A phenylalanine on a helix of bacterial phosphopantetheine adenylyltransferase marks the site considered here, between a patch of hydrophobic helical side chains and a pocket bordered by lysines and an arginine. The binder is a nanobody. Every structure and every verdict on binding below comes from computation, not from experiment.

Target sequence: MNKSEKIAIYPGSFDPITLGHIDVIKRARKLFDRLIITVGDHKAKNPLFKTNERIDMIKKSTQSFENIEVLSSKKLIIELAHEKKAIALIRGIRFMSDMEFEFQLAWMNRHLNSEIITVFLMTDAKYTHLNSSIIKEVSELGGNIDDFVTLEVSKKLKKKLKLQ

Starting nanobody: QVQLVESGGGLVQPGGSLRLSCAASGRDFSSDIMNWVRQPPGKGLEWVSGILPDGSYKTYADSVEGRFTIIRDNDKKMVYLQMTSLKTEDTAVYYCARTYFYYPELEYEGQGTQVTVSS

Computed backbone of the complex, before any changes:
């Protein structure tokens, strides 16, 4: 039997990592031998958390899993995937309204490297409305976000938003 | 230090045409996936169109397909958006943006250019 390691990349800002992201990670890691969670490292993004803070939160959220790697990158994700010999890019899907841009980007990535596919994973229904902007807005208004992020992330969010 | 500068906006009547320009400076433009995004009054950003680094593949939002054309010139470090059959719902500030890393996060750095479509 000839086996090759099946490597997937899960790219995102993870600003911060949410229970929705963790749900996708749990599903994706069962399909591949290694899952590389990749934090975008772009100066022009103006993220809420620094890149190292985001990496640390992801590592703590996934420390019980053995087949996870966490890194940052400034490269176009399809180029990173080629370098890491990944066979797939993982995307979480919340709504059909997300799909127009997701399909267009997947087709663009396929044009750049036809050997790497995009795998869309549907999130649990309870996480369908999660994104960093919504979580930030709810937290700023004093709303409860504990059902959508880990306790550690909730504490970091409250501290960061208070200082702003 | 501005890396992307949009221009070419203006006031037009419905059915009219405009061509937007985006001038890039600084880093290696020819490796970037380039996009146009827009922000209608009182709304969030919405993606309009994208083009691969070599121009070999172009994509459009359903709302603009058949009316808008994205074009790039890597030698001049320019991206254009040729808009025709403009509608009032096309009124927005238009930004060009790079896809540095991953979908769906887009990066824009310029001031944008205002397009107003009204009678």
């Amino acid at each position: 039997m000839n086996k090759s390691e099946k490597i997937a990349i899960y790219p995102g800002s993870f600003d911060p990592i949410t229970l929705g992201h963790i749900d996708v990670i749990k599903r994706a890691r069962k399909l591949f031998d290694r899952l590389i969670i990749t934090v975008g490292d772009h100066k022009a993004k103006n993220p809420l958390f620094k890149t190292n803070e985001r990496i640390d939160m992801i590592k703590k959220s996934t420390q019980s899993f053995e087949n996870i790697e966490v890194l940052s990158s400034k490269k176009l994700i399809i180029e990173l995937a080629h370098e890491k010999k990944a066979i797939a890019l993982i995307r979480g899907i919340r709504f059909m309204s997300d799909m127009e841009f997701e399909f267009q980007l997947a087709w663009m990535n396929r044009h750049l490297n036809s050997e790497i596919i995009t795998v869309f994973l549907m999130t649990d229904a309870k996480y369908t409305h999660l994104n960093s902007s919504i979580i930030k807005e709810v937290s700023e208004l004093g709303g409860n976000i504990d059902d959508f992020v880990t306790l550690e992330v909730s504490k970091k969010l409250k501290k960061k938003l208070k200082l702003q | 230090q501005v890396q992307l500068v949009e221009s070419g906006g203006g006031l037009v009547q419905p059915g009219g045409s405009l061509r937007l320009s985006c001038a890039a400076s600084g880093r290696d433009f020819s490796s970037d996936i380039m996009n146009w995004v827009r922000q209608p009054p009182g709304k969030g950003l919405e993606w309009v169109s994208g083009i691969l680094p070599d121009g070999s593949y172009k994509t459009y939002a359903d709302s603009v397909e058949g009316r808008f054309t994205i074009i790039r010139d890597n030698d001049k470090k320019m991206v254009y958006l040729q808009m025709t059959s403009l509608k009032t719902e096309d009124t927005a500030v238009y930004y060009c943006a790079r896809t540095y890393f991953y979908y769906p996060e887009l990066e824009y750095e310029g001031q944008g250019t205002q397009v107003t479509v009204s009678s």

Numbering runs sequentially along each chain, without an antibody scheme. Initially, binder I33, W47, L52, Y57 and T59 cover the helical patch around target F101 and M108, while the third binding loop, CDR3, reaches toward the pocket. Each candidate is compared with the baseline, the best design so far.

The first candidate, Y100D/F101D, replaces two CDR3 aromatics. Binder Y100 rests on target H42 and shares a backbone hydrogen bond with L76, while binder F101 touches target P11, T38, G40, H42 and I77. The pair is predicted to be helpful and becomes the baseline. In a shifted pose, both aspartates meet target K43, D101 through a salt bridge, and D101 also hydrogen-bonds to the target's I77 backbone. Binder Y102 gains contact with target T38, V39 and K43. Acids plausibly suit this basic rim, though neither mutation can be credited alone.

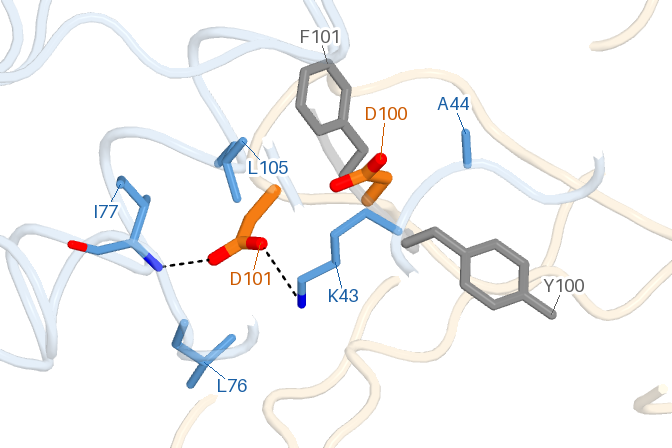
Y100D/F101D near target K43, L76 and I77, with the old binder overlaid on the new pose, old side chains gray, new ones orange and target residues blue. Each close-up shows one of several predicted models, with close polar atoms joined by dashes; only those that persist from model to model count as bonds in the text.

D100P puts proline in place of an aspartate that leans on target K43. It is predicted to be harmful, so D100 stays. The proline finds no steady partner, the pose moves, and binder D101 loses its salt bridge. A constrained backbone or the missing charge may be responsible.

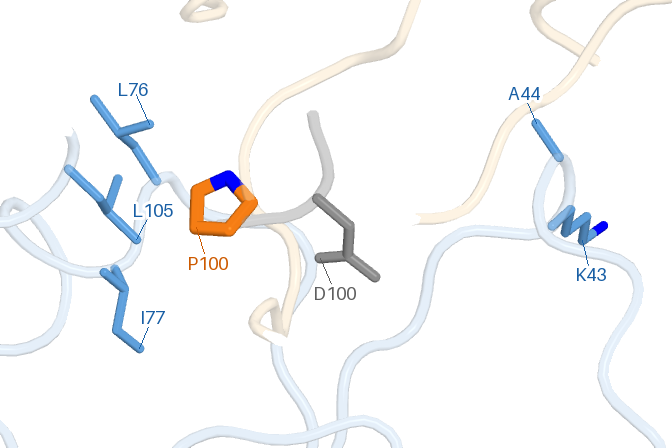
D100P with target K43, A44, L76 and I77.

Y102L alters the tyrosine that fills the pocket around target P11, G12, T38 to G40 and I77, hydrogen-bonding with G12, S73, K75 and R91. The mutation is predicted to be harmless but brings no gain, and the baseline keeps tyrosine. Leucine lies against target F101 in a shifted pose, while binder I33 and L52 pick up target L112 and H111. These helical contacts may offset the vacated pocket.

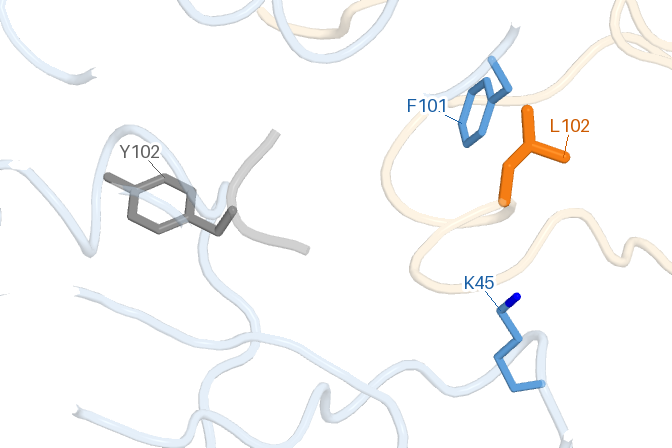
Y102L near target K45 and F101, with the old binder overlaid on the new pose.

D100E lengthens the acid beside target K43 by one carbon. This is predicted to be harmful and is dropped. The complex cannot be modelled reliably, so contacts offer no explanation, but negative charge alone seems insufficient here.

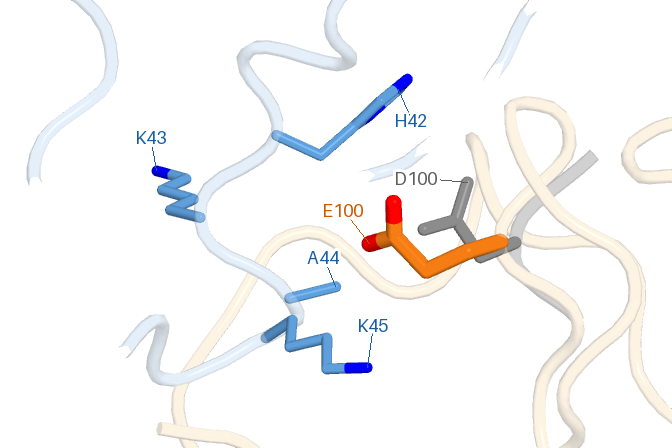
D100E with target H42, K43, A44 and K45.

Binder P104 sits against target R91, F101, E102 and L105, and P104F gives it an aromatic ring. The predicted effect is harmful, and proline remains. Phenylalanine reaches target P11 and I77, but binder D100, D101 and Y102 all lose hold of target K43. The larger residue probably rearranges the loop.

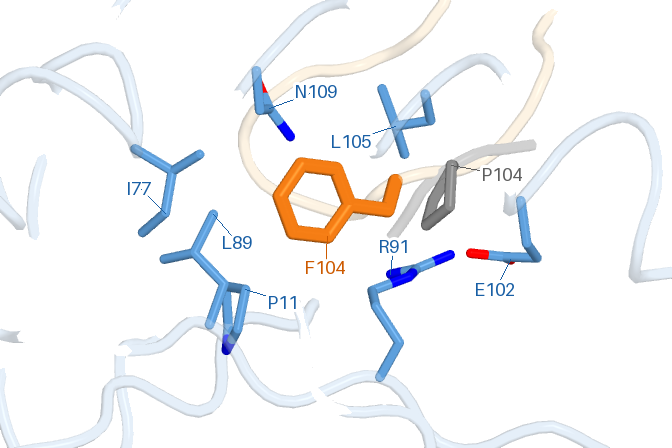
P104F among target P11, I77, R91 and L105.

N35D turns an amide touching target F101 into an acid. Predicted to be helpful, it joins the baseline. The aspartate touches the same ring, so the contacts leave the gain unexplained.

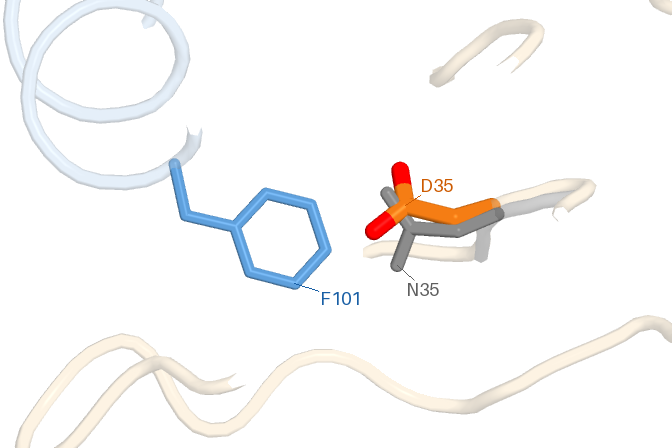
N35D beside target F101.

L52E/D101E changes both regions of the interface. Binder L52 lies on target M108 and L112, while D101 now touches target L76, I77 and L105 and bonds to the I77 backbone. The combination is predicted to be very harmful and is discarded. No dependable pose emerges. Charge on the hydrophobic patch could be costly, as could a longer acid at 101, but the effects cannot be separated.

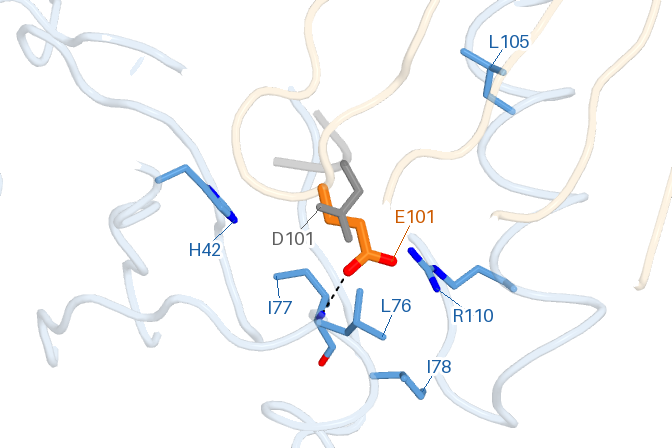
D101E with target H42, L76, I77 and L105.

D101R/Y102T replaces that same I77-bonded aspartate along with the tyrosine in the pocket. This candidate is also predicted to be very harmful, leaving the baseline unchanged. Arginine hydrogen-bonds with target H42, K74 and I77, but threonine touches only G40, H42 and K74. An underfilled pocket, a positive charge near lysines, or both may outweigh the new bonds.

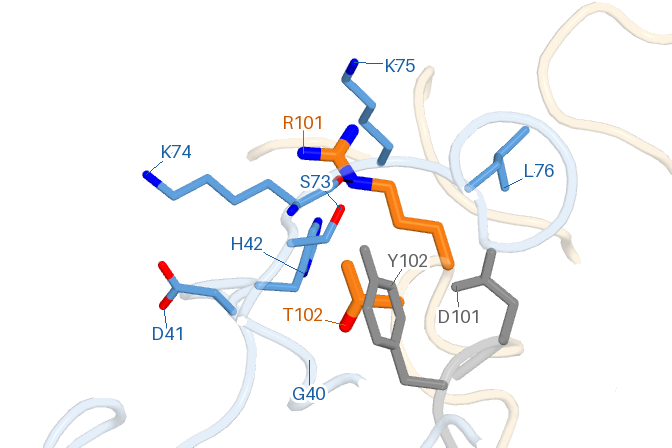
D101R/Y102T near target G40, H42, K74 and L76, with the old binder overlaid on the new pose.

In D101G/Y103D, the side chain bonded to target I77 disappears, and an acid replaces the tyrosine touching target S13 and R94. Together they are predicted to be harmful, and neither is kept. D103 hydrogen-bonds to target S13 and forms a salt bridge with K45, yet binder P104 parts from target F101 and L105. Glycine may loosen the loop, although the pairing prevents assigning blame.

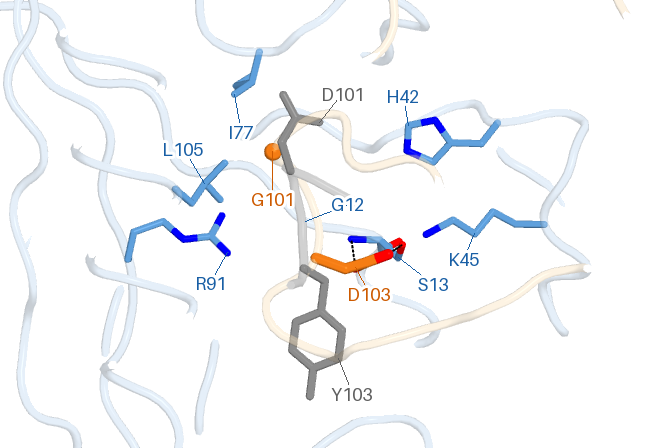
D101G/Y103D with target S13, K45, I77 and R91.

Binder E107 forms a salt bridge with target K45, and E107W exchanges it for a large neutral side chain. The exchange is predicted to be harmful, so glutamate stays. Tryptophan still lies against the lysine, but that packing probably cannot replace the charge pair.

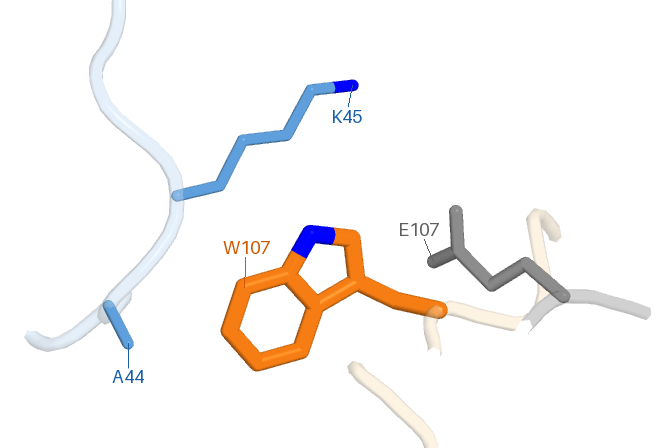
E107W beside target A44 and K45.

T99S removes a methyl group from a threonine that contacts target L105 in this baseline. It is predicted to be very harmful and is rejected. Serine touches target F101 instead, while binder D35 loses that contact. Threonine's branch may brace the base of CDR3, though the contacts hardly account for so large an effect.

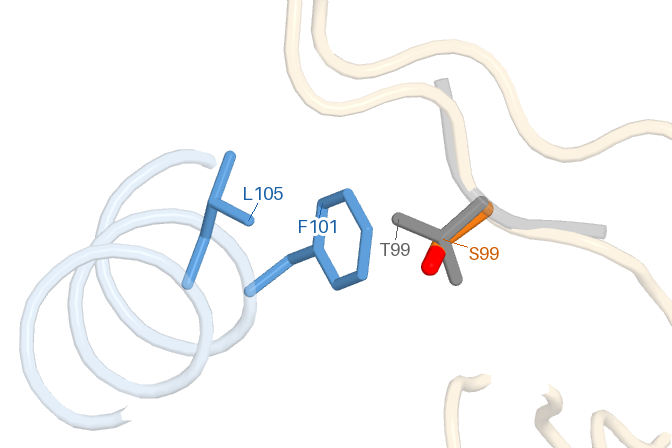
T99S with target F101 and L105.

Y103A trims the tyrosine lying against target S13 and R94 to a methyl group. The trim is predicted to be helpful and is carried forward. Alanine retains only the S13 contact, which suggests that the ring is dispensable and the loop settles more easily without it.

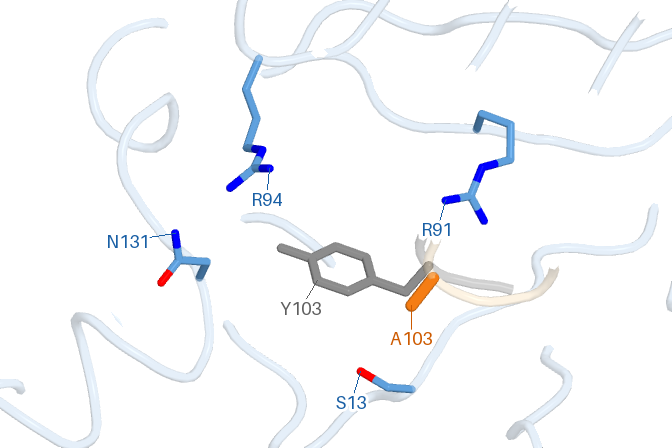
Y103A near target S13, R91 and R94.

S31K places a long, positive side chain where serine just grazes target L76. This mutation is predicted to be helpful and enters the baseline. Lysine makes no lasting contact with the target, although binder Y57 regains target W107. Any benefit appears indirect, and its cause is unclear.

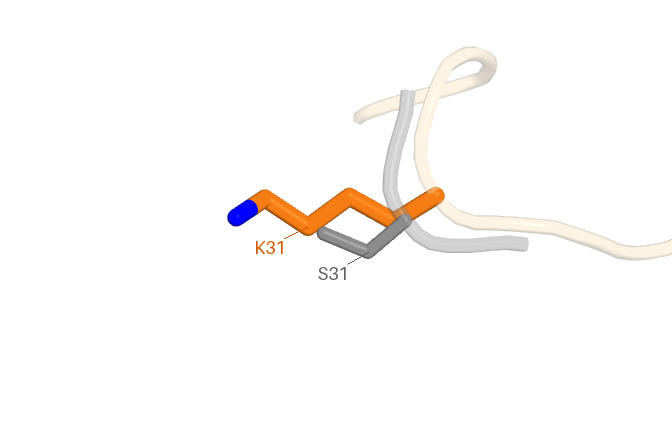
S31K, with no target residue near enough to draw.

Y57F removes the hydroxyl from a ring resting on target W107, M108 and H111. Its removal is predicted to be harmful, and tyrosine is retained. Phenylalanine touches the same residues, so the hydroxyl seems to contribute something the contacts do not reveal.

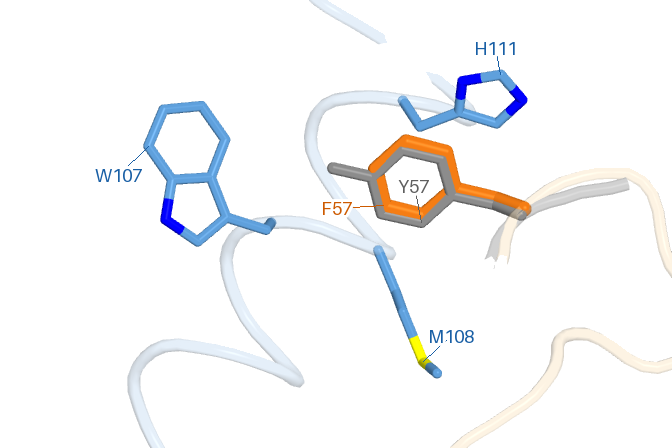
Y57F against target W107, M108 and H111.

Y102D substitutes a short acid for the pocket tyrosine, which still hydrogen-bonds with target G12, S73, K75 and R91. The predicted effect is very harmful, and the baseline stands. No trustworthy pose results. Since leucine is tolerated earlier, losing hydrophobic bulk or burying a charge is a likelier cause than losing the hydroxyl.

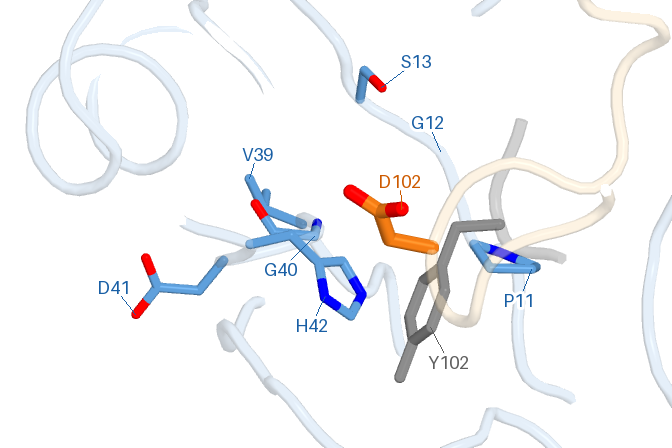
Y102D with target P11, G12, V39 and G40.

D35N/S56T restores the original asparagine and enlarges a serine. Binder D35 only brushes target F101 and Q104, as S56 does target H111. The pair is predicted to be very harmful and is set aside. Both new residues stay marginal, but binder W47 loses target E100 and binder T59 loses Q104. The earlier N35D result points toward the reversal, though S56T may contribute.

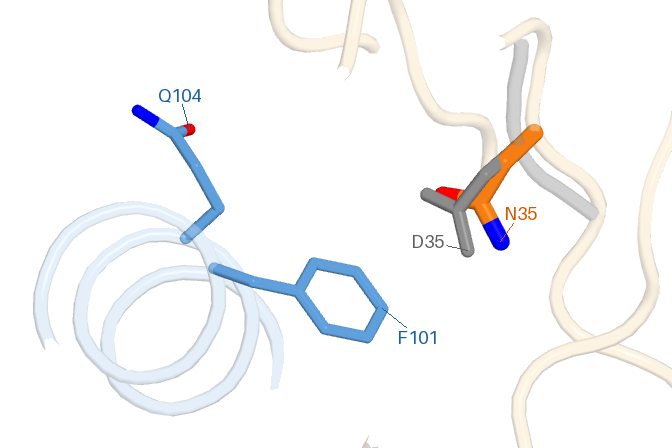
D35N beside target F101 and Q104.

The best design overall carries S31K/N35D/Y100D/F101D/Y103A. It is predicted to be far better than the start, with a confidently modelled interface.

Final nanobody: QVQLVESGGGLVQPGGSLRLSCAASGRDFSKDIMDWVRQPPGKGLEWVSGILPDGSYKTYADSVEGRFTIIRDNDKKMVYLQMTSLKTEDTAVYYCARTDDYAPELEYEGQGTQVTVSS

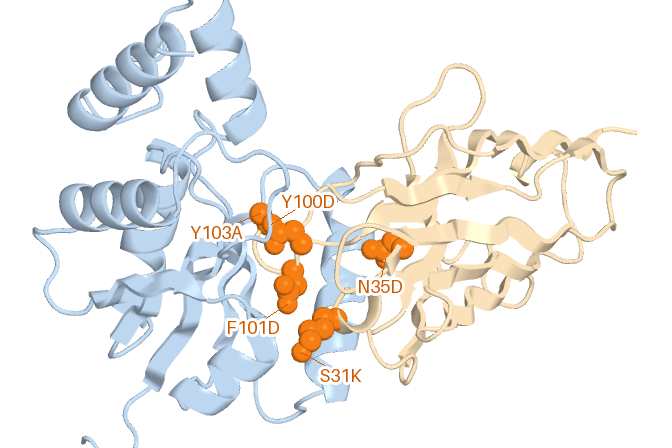
The whole final complex, with the target pale blue, the binder pale orange and side chains that differ from the start as orange spheres.

For this target, the predictions favor a binder that covers the helical patch and fills the neighboring pocket. Binder I33, W47, L52, Y57 and T59 supply mostly hydrophobic packing around target F101, Q104 and M108, with tyrosine preferred to phenylalanine at 57. Binder Y102 occupies the pocket and hydrogen-bonds to its walls, while leucine is tolerated in a different pose. At the basic rim, aspartates at binder 100 and 101 face target K43, and glutamate is preferred to tryptophan at 107, although its salt bridge is absent from the final model.

Around these anchors, the predictions favor threonine at binder 99, a small alanine at 103 and proline at 104, along with D35 and K31, whose benefits the contacts do not explain. They disfavor an acid at 102, proline or glutamate at 100, serine at 99 and a bulky aromatic at 104, as well as every tested pair that replaces D101, even those that add new polar bonds.